# A nanobody against a DUF6881 domain-containing protein

The nanobody covers a patch of the DUF6881 domain-containing protein where strands expose aromatic and aliphatic side chains, bordered by an acidic loop and by a second loop leading into a helix. Structures and binding effects here are both model predictions, so experiments could disagree.

Target sequence: MQYLKIKWLHEFEDEPVLIYSELTDDRSEIRKVEVFPNGDYGYAYDGGIKGTTQLSETPLPTEQEIASDPQFEPRVIAKEEFNGVWEKAVSS

Starting nanobody: EVQLVESGGGVVQPGGSLRLSCAASGFTFSYYVSIWYRQAAGIERELIARISRAGSADYVDSVKGRFTISRDNSENTMYLQMNSLRAEDTGLYYCAKNRSSDFYSNEGLIWGQGTLVTVSS

Backbone model:
């Protein structure tokens, strides 16, 4: 398992500014949290979704490939950081 | 098959207008944030306009107030209305699909062929 936090640079009010992903070893996304500009959360996992958030339909590219687009600033994070934001998202 | 096809480019004088279209097929267009890029000779492609899944737009400073991006999800089409064109707007214009969850995939990033816009007197 690998955990990502991706900052998405944009001026939209209706798209996420932070995207958290839980990835399997082959980089398939199994949980996602999206944080919107107003502080709202969306989330997705195998059992359902909240809001407009959807799991990726394909394995994620590497952090280097993601960062090649200046809209995105990816970071590898610890499982604990992901689980913290997950608990906030699902309890909100 | 996923495809994006740009059209509407041409030669115009400074101050003129063009409307570009991006026809999408092979995917659910409404699920994606969509983007116009342009590329002038000798320069890397630059993002110029984005449209959210719900139709909100943002722009780089050099085109704000002159360009308008829009989408028609029932026609699987995105548009770029370009007004008050300047010589520096000359270049190839590309559409690309992007979504908040899948736009990271280089294999999933689809570029059209581009449509040429030439602004010259």
């Amino acid at each position: 398992m690998q955990y990502l936090k991706i900052k998405w640079l944009h001026e939209f009010e209706d798209e996420p500014v932070l995207i958290y992903s839980e990835l399997t070893d082959d980089r398939s996304e199994i949980r996602k949290v999206e944080v919107f500009p107003n502080g709202d959360y969306g989330y997705a996992y195998d059992g359902g979704i909240k809001g407009t958030t959807q799991l990726s339909e394909t394995p994620l590219p590497t952090e280097q490939e993601i960062a090649s687009d200046p809209q995105f600033e990816p970071r590898v994070i610890a499982k604990e950081e992901f689980n913290g934001v997950w608990e906030k998202a699902v309890s909100s | 098959e996923v495809q994006l096809v740009e059209s509407g480019g041409g030669v115009v004088q400074p101050g003129g207008s063009l409307r570009l279209s991006c026809a999408a097929s092979g995917f659910t267009f409404s699920y994606y944030v969509s983007i116009w890029y342009r590329q002038a000779a000798g320069i890397e492609r630059e993002l110029i306009a984005r449209i959210s899944r719900a139709g909100s737009a943002d722009y780089v400073d050099s085109v704000k107030g002159r360009f308008t991006i829009s989408r028609d999800n029932s026609e699987n089409t995105m548009y770029l209305q370009m007004n008050s064109l300047r010589a520096e707007d000359t270049g190839l214009y590309y559409c690309a699909k992007n979504r908040s969850s899948d736009f990271y995939s280089n294999e999933g990033l689809i570029w059209g062929q581009g449509t040429l816009v030439t602004v010259s007197s």

Numbering runs sequentially along each chain, without an antibody scheme. Each design is built on the best one so far, the incumbent, and compared with it.

## CDR2 and the CDR3 loop

The first design is S52D+R53Y+S100T. In CDR2, S52 lies against target F12 and E15 and hydrogen-bonds to D14, while R53 holds target E15 through a salt bridge and a backbone hydrogen bond. In CDR3, S100 contacts target W8, P16 and E34. The combination is predicted to impair binding. No reliable complex emerges, though an aspartate beside the target's acidic D14 and E15 would plausibly be repelled.

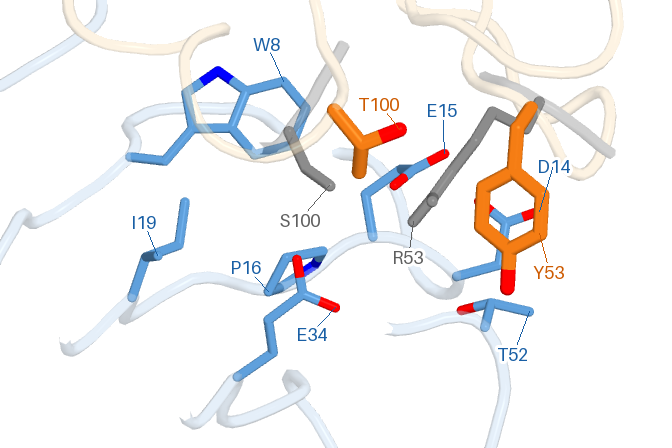
R53Y and S100T on the earlier pose, with old side chains gray, new ones orange, and target residues including W8, E15 and E34 blue. These views use one predicted model apiece and draw its polar contacts as dashes; only those that persist from model to model count as bonds in the text.

Next comes T28K+S100Y+S101P. T28 in CDR1 has no stable partner, S100 has the contacts just described, and S101 rests against target K32. This set is predicted to improve binding and becomes the incumbent. None of the new residues makes a lasting contact, but binder F103 trades target W8 for L60, while binder D102 and Y104 lose packing against target S56 and F72, respectively. Proline may reshape CDR3, although no replacement can be credited alone.

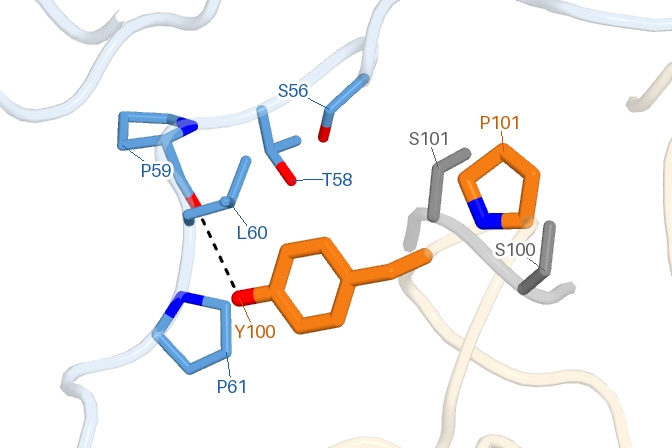
S100Y and S101P near target S56 through P61, with the old binder laid onto the new pose.

S56N+Y104L changes a CDR2 serine that touches target F12 and hydrogen-bonds to D14, plus a CDR3 tyrosine now without a regular partner. The pair is predicted to diminish binding sharply. The variant cannot be placed with confidence; perhaps asparagine fits poorly where the shorter serine reaches D14.

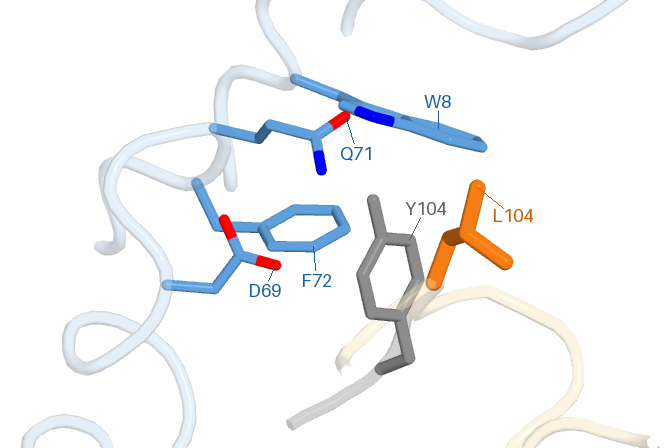
Y104L with target W8, D69, Q71 and F72.

D102R reverses the charge of a CDR3 residue with no persistent target contact. It is predicted to impair binding. The arginine forms a salt bridge with target E34 and a hydrogen bond to the backbone of target T52, but also approaches the positively charged K32. Accommodating a long cationic side chain may cost more than these bonds return.

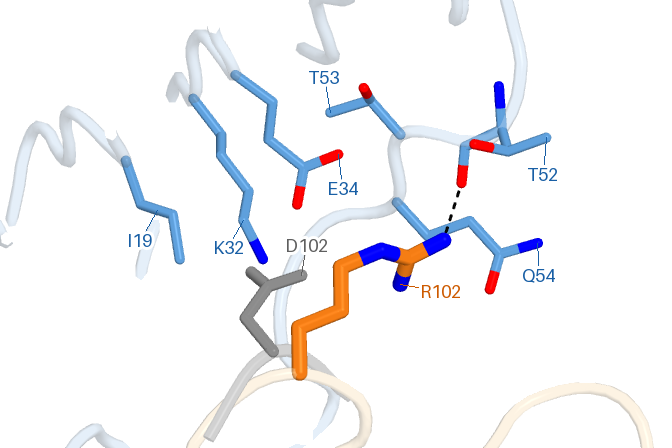
D102R with target K32, E34 and T52.

In S52T+S56E+F103W, both original serines contact target F12 and D14, while F103 in CDR3 nestles among target I6, L60, P61, I66 and F72. Together the replacements are predicted to impair binding severely. With no dependable pose, the cause is uncertain: each adds bulk, and glutamate brings negative charge toward the acidic loop.

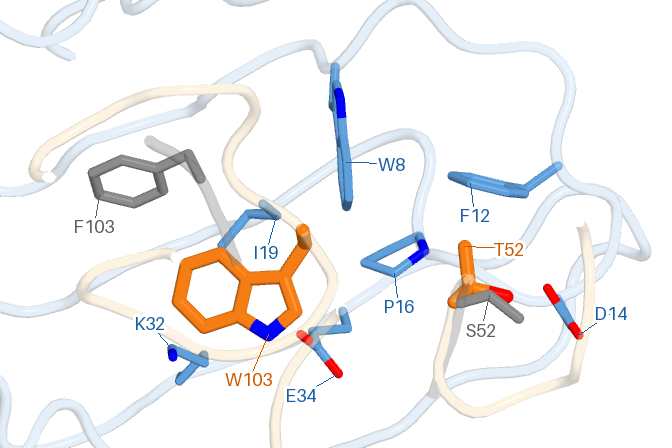
F103W and S52T on the earlier pose, with target W8, F12, D14 and I19.

R53Y, now alone, replaces the CDR2 arginine that lies along target E15 and pairs with its charge. This is predicted to diminish binding greatly, and no convincing pose results. A neutral tyrosine cannot supply the salt bridge, which is the likely loss.

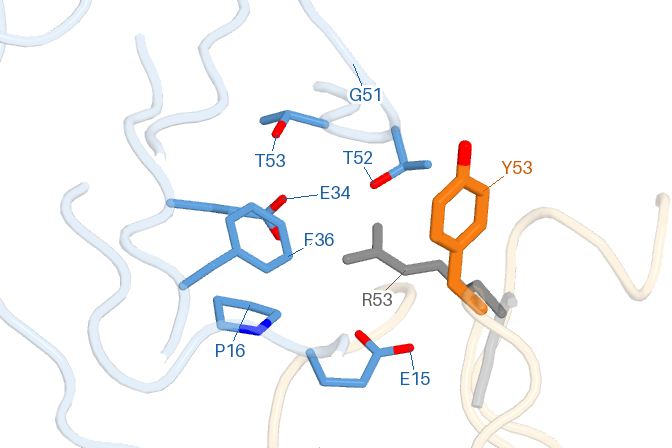
R53Y on the earlier pose, with target E15, P16, E34 and F36.

## The target's hydrophobic strands

V33K replaces a CDR1 valine resting on target W8 and E15. Predicted binding is about the same, so the incumbent stays. The lysine only grazes target W8 and F72, and the pose shifts. Binder R50 and S52 leave target F12, with R50 gaining a salt bridge to target D69 and S52 moving its hydrogen bond from D14 to E15. Gains and losses may roughly cancel.

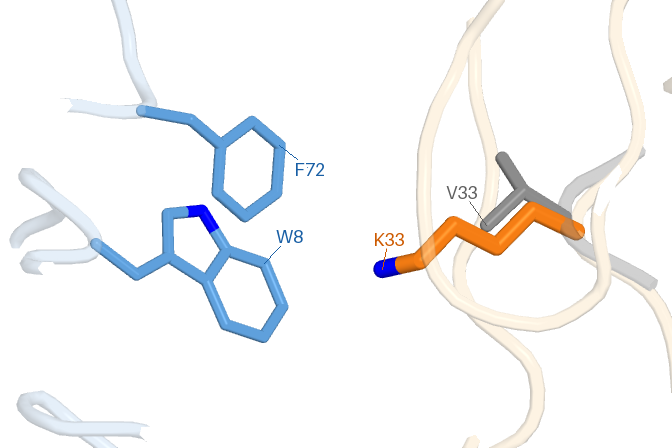
V33K with target W8 and F72, the old binder laid onto the new pose.

Y100I+F103I+Y104Q removes three CDR3 rings, of which only F103 is steadily engaged, in the hydrophobic patch around target L60. Binding is predicted to be essentially unchanged, and the set is not kept. Binder I103 retains only target P61, I100 picks up target I19 and F72, and Q104 brushes target T58. New packing at position 100 may compensate for less at 103.

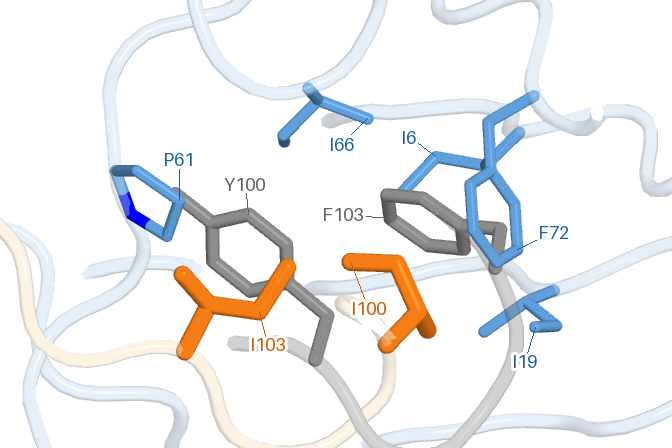
Y100I and F103I with target I19, P61 and F72, the old binder laid onto the new pose.

## Around the target's acidic loop

S56R+S105Y alters the CDR2 serine contacting target F12 and D14, and a CDR3 serine that skims target E65. The design is predicted to diminish binding. Its placement is unreliable, but as with asparagine and glutamate, a larger residue may fail to reproduce serine's close fit at binder position 56.

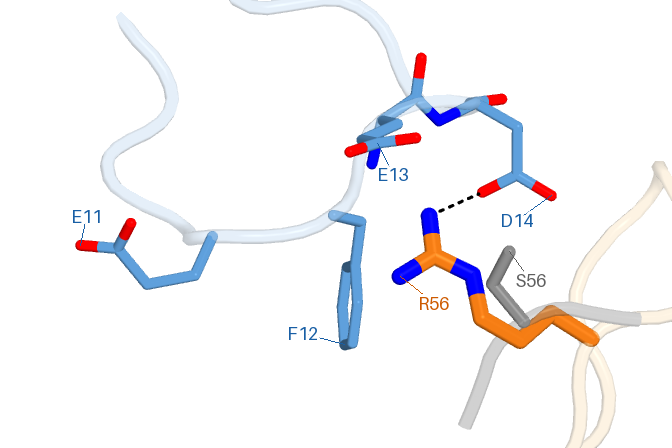
S56R with target E11, F12, E13 and D14.

R53L puts leucine in place of the arginine paired with target E15. It is predicted to impair binding heavily, again without a trustworthy pose. Since neither an aromatic nor an aliphatic side chain substitutes, arginine's charge and reach probably matter more than its packing.

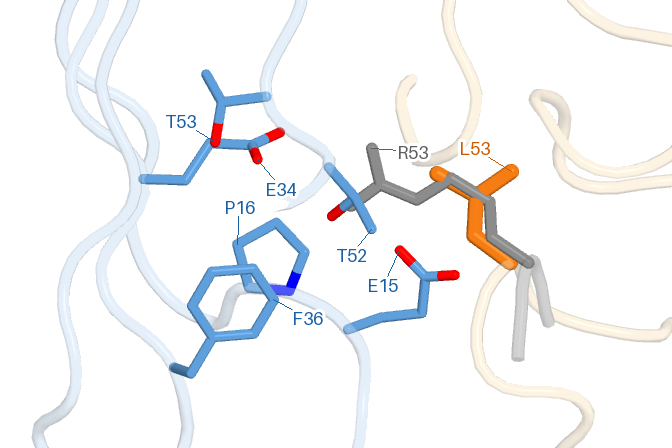
R53L on the earlier pose, with target E15, P16 and E34.

D58N swaps an acid for its amide at a CDR2 position lying against target F12. This is predicted to boost binding and is carried forward. Asparagine keeps that contact, while binder K28 gains a salt bridge to target E57 and binder Y100 a hydrogen bond to target K32. A reasonable inference is that it eases repulsion near the acidic loop while preserving shape.

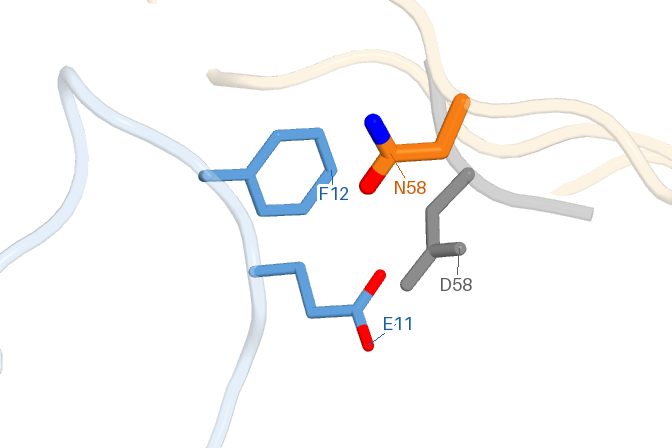
D58N with target E11 and F12.

S52K+Y104W replaces the serine contacting target F12, D14 and E15, and a tyrosine that now just reaches target E65. These replacements are predicted to diminish binding greatly, leaving no well-defined complex. Lysine's charge should suit the acidic loop, so size may be the obstacle: aspartate, threonine and lysine all exceed serine. The tryptophan could also be responsible.

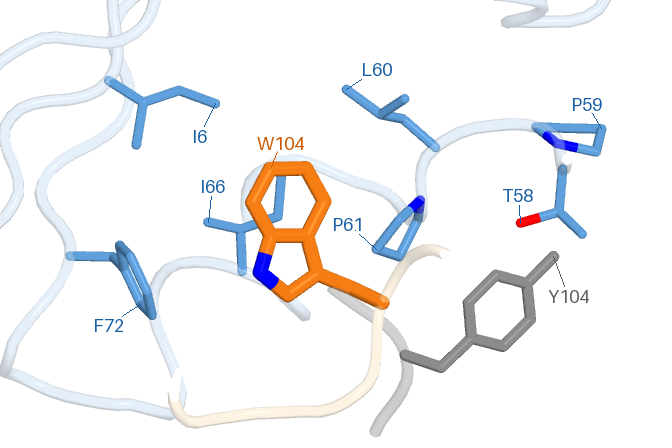
Y104W with target I6, L60, P61, I66 and F72.

## CDR1 and the start of CDR3

In S34M+R99G, the CDR1 serine has no stable target contact, whereas R99 in CDR3 forms a salt bridge with target D69 and hydrogen-bonds to the backbone of E65. The pair is predicted to improve binding greatly and becomes the incumbent. Binder M34 finds no lasting partner and G99 only brushes target F72, so the contacts do not explain the gain. Glycine might let CDR3 settle differently, or methionine might support the nanobody's own packing.

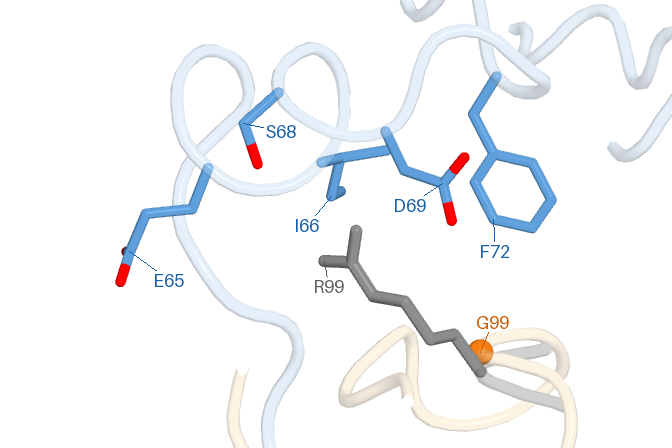
R99G with target E65, I66, D69 and F72.

D102R returns in this background, where the aspartate lightly touches target S56, T58 and P61. Here it is predicted to impair binding severely. Arginine forms a salt bridge with target E57, but binder N98 loses its hydrogen bond to target Q71, and binder Y100 lets go of target K32. Again, accommodating arginine seems to cost more than its salt bridge provides.

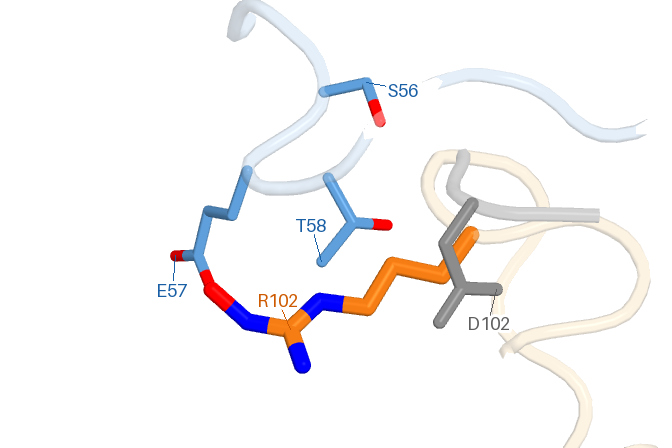
D102R with target S56, E57 and T58.

Y31K+Y100S replaces two tyrosines. Y31 in CDR1 lies against target Q54 and E57, hydrogen-bonding to Q54. Y100 by now sits among target W8, I19, K32, E34 and F72, with hydrogen bonds to K32 and E34. The design is predicted to diminish binding steeply. Binder K31 keeps only packing against Q54, S100 has no regular partner, and the pose shifts, taking binder V33 off target W8, F12 and E15. The smaller side chain at 100 probably leaves the strands uncovered, though either replacement could contribute.

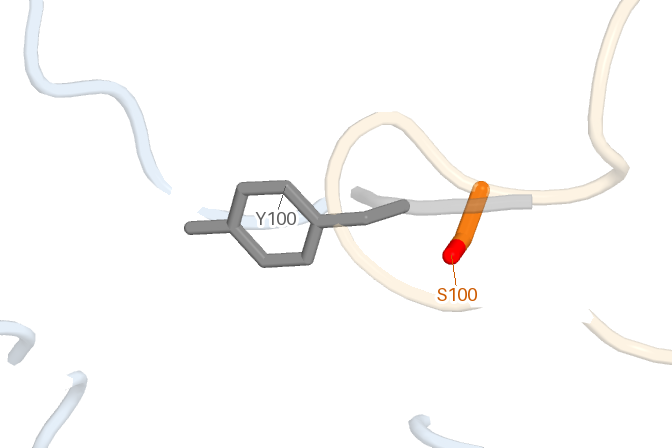
Y100S, with the old binder laid onto the new pose and no target residue within drawing range.

Y32R+Y100I+Y104T changes that same Y100, along with Y32 in CDR1, which grazes target E57, and Y104, now resting on target P61. This combination is predicted to impair binding greatly. Binder I100 keeps target W8 and F72 but lacks tyrosine's hydrogen bonds, while R32 and T104 make no sustained contact. Isoleucine may cost more here than earlier because the tyrosine it replaces is now engaged, although its effect is not isolated.

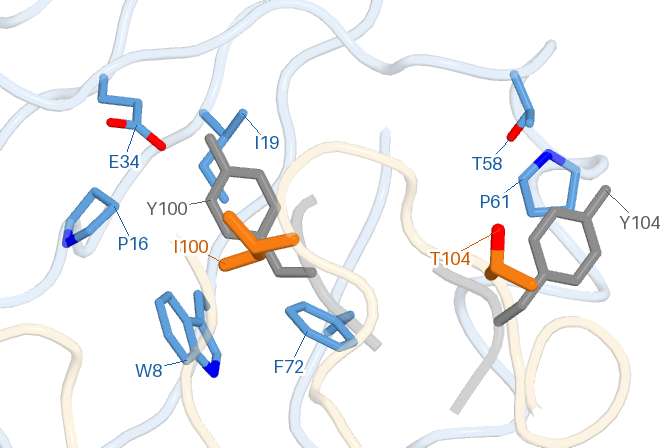
Y100I and Y104T with target W8, I19, E34, P61 and F72.

## The interface as a whole

The best design carries T28K+S34M+D58N+R99G+S100Y+S101P, which together are predicted to improve binding greatly over the start.

Its sequence: EVQLVESGGGVVQPGGSLRLSCAASGFKFSYYVMIWYRQAAGIERELIARISRAGSANYVDSVKGRFTISRDNSENTMYLQMNSLRAEDTGLYYCAKNGYPDFYSNEGLIWGQGTLVTVSS

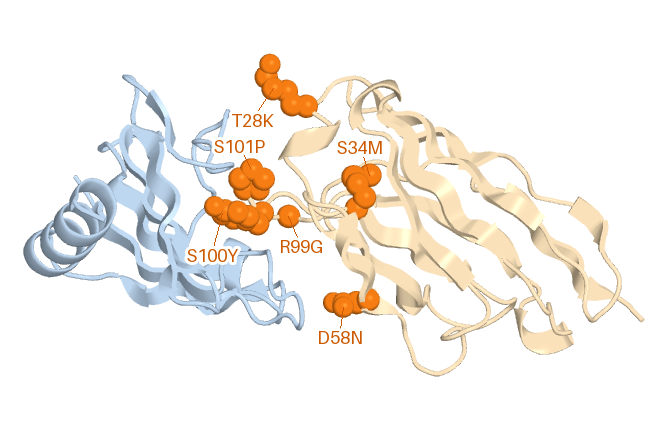
The whole final complex, with the target pale blue, the binder pale orange and side chains that differ from the start as orange spheres.

At the target's acidic loop, the predictions favor arginine at binder position 53, which ends up bridging target E15 and E34, and neutral asparagine at 58. Single replacements support both. Small hydrogen-bonding serines at binder 52 and 56 appear to suit target F12 and D14, though that evidence comes from combined replacements.

Across the hydrophobic surface, the favored arrangement uses aromatic residues. Binder Y100 covers target W8, I19 and F72 while hydrogen-bonding to K32 and E34, and binder F103 fills the patch around target L60 and I66. Binder Y31 adds contact with target Q54 and E57, and binder M34 and G99 are favored as a pair despite little direct contact.

The predictions argue against larger residues at binder 52 and 56, hydrophobic substitutes at 53, arginine at 102, and removing tyrosines once they are engaged. An added salt bridge should be weighed against what it disturbs nearby.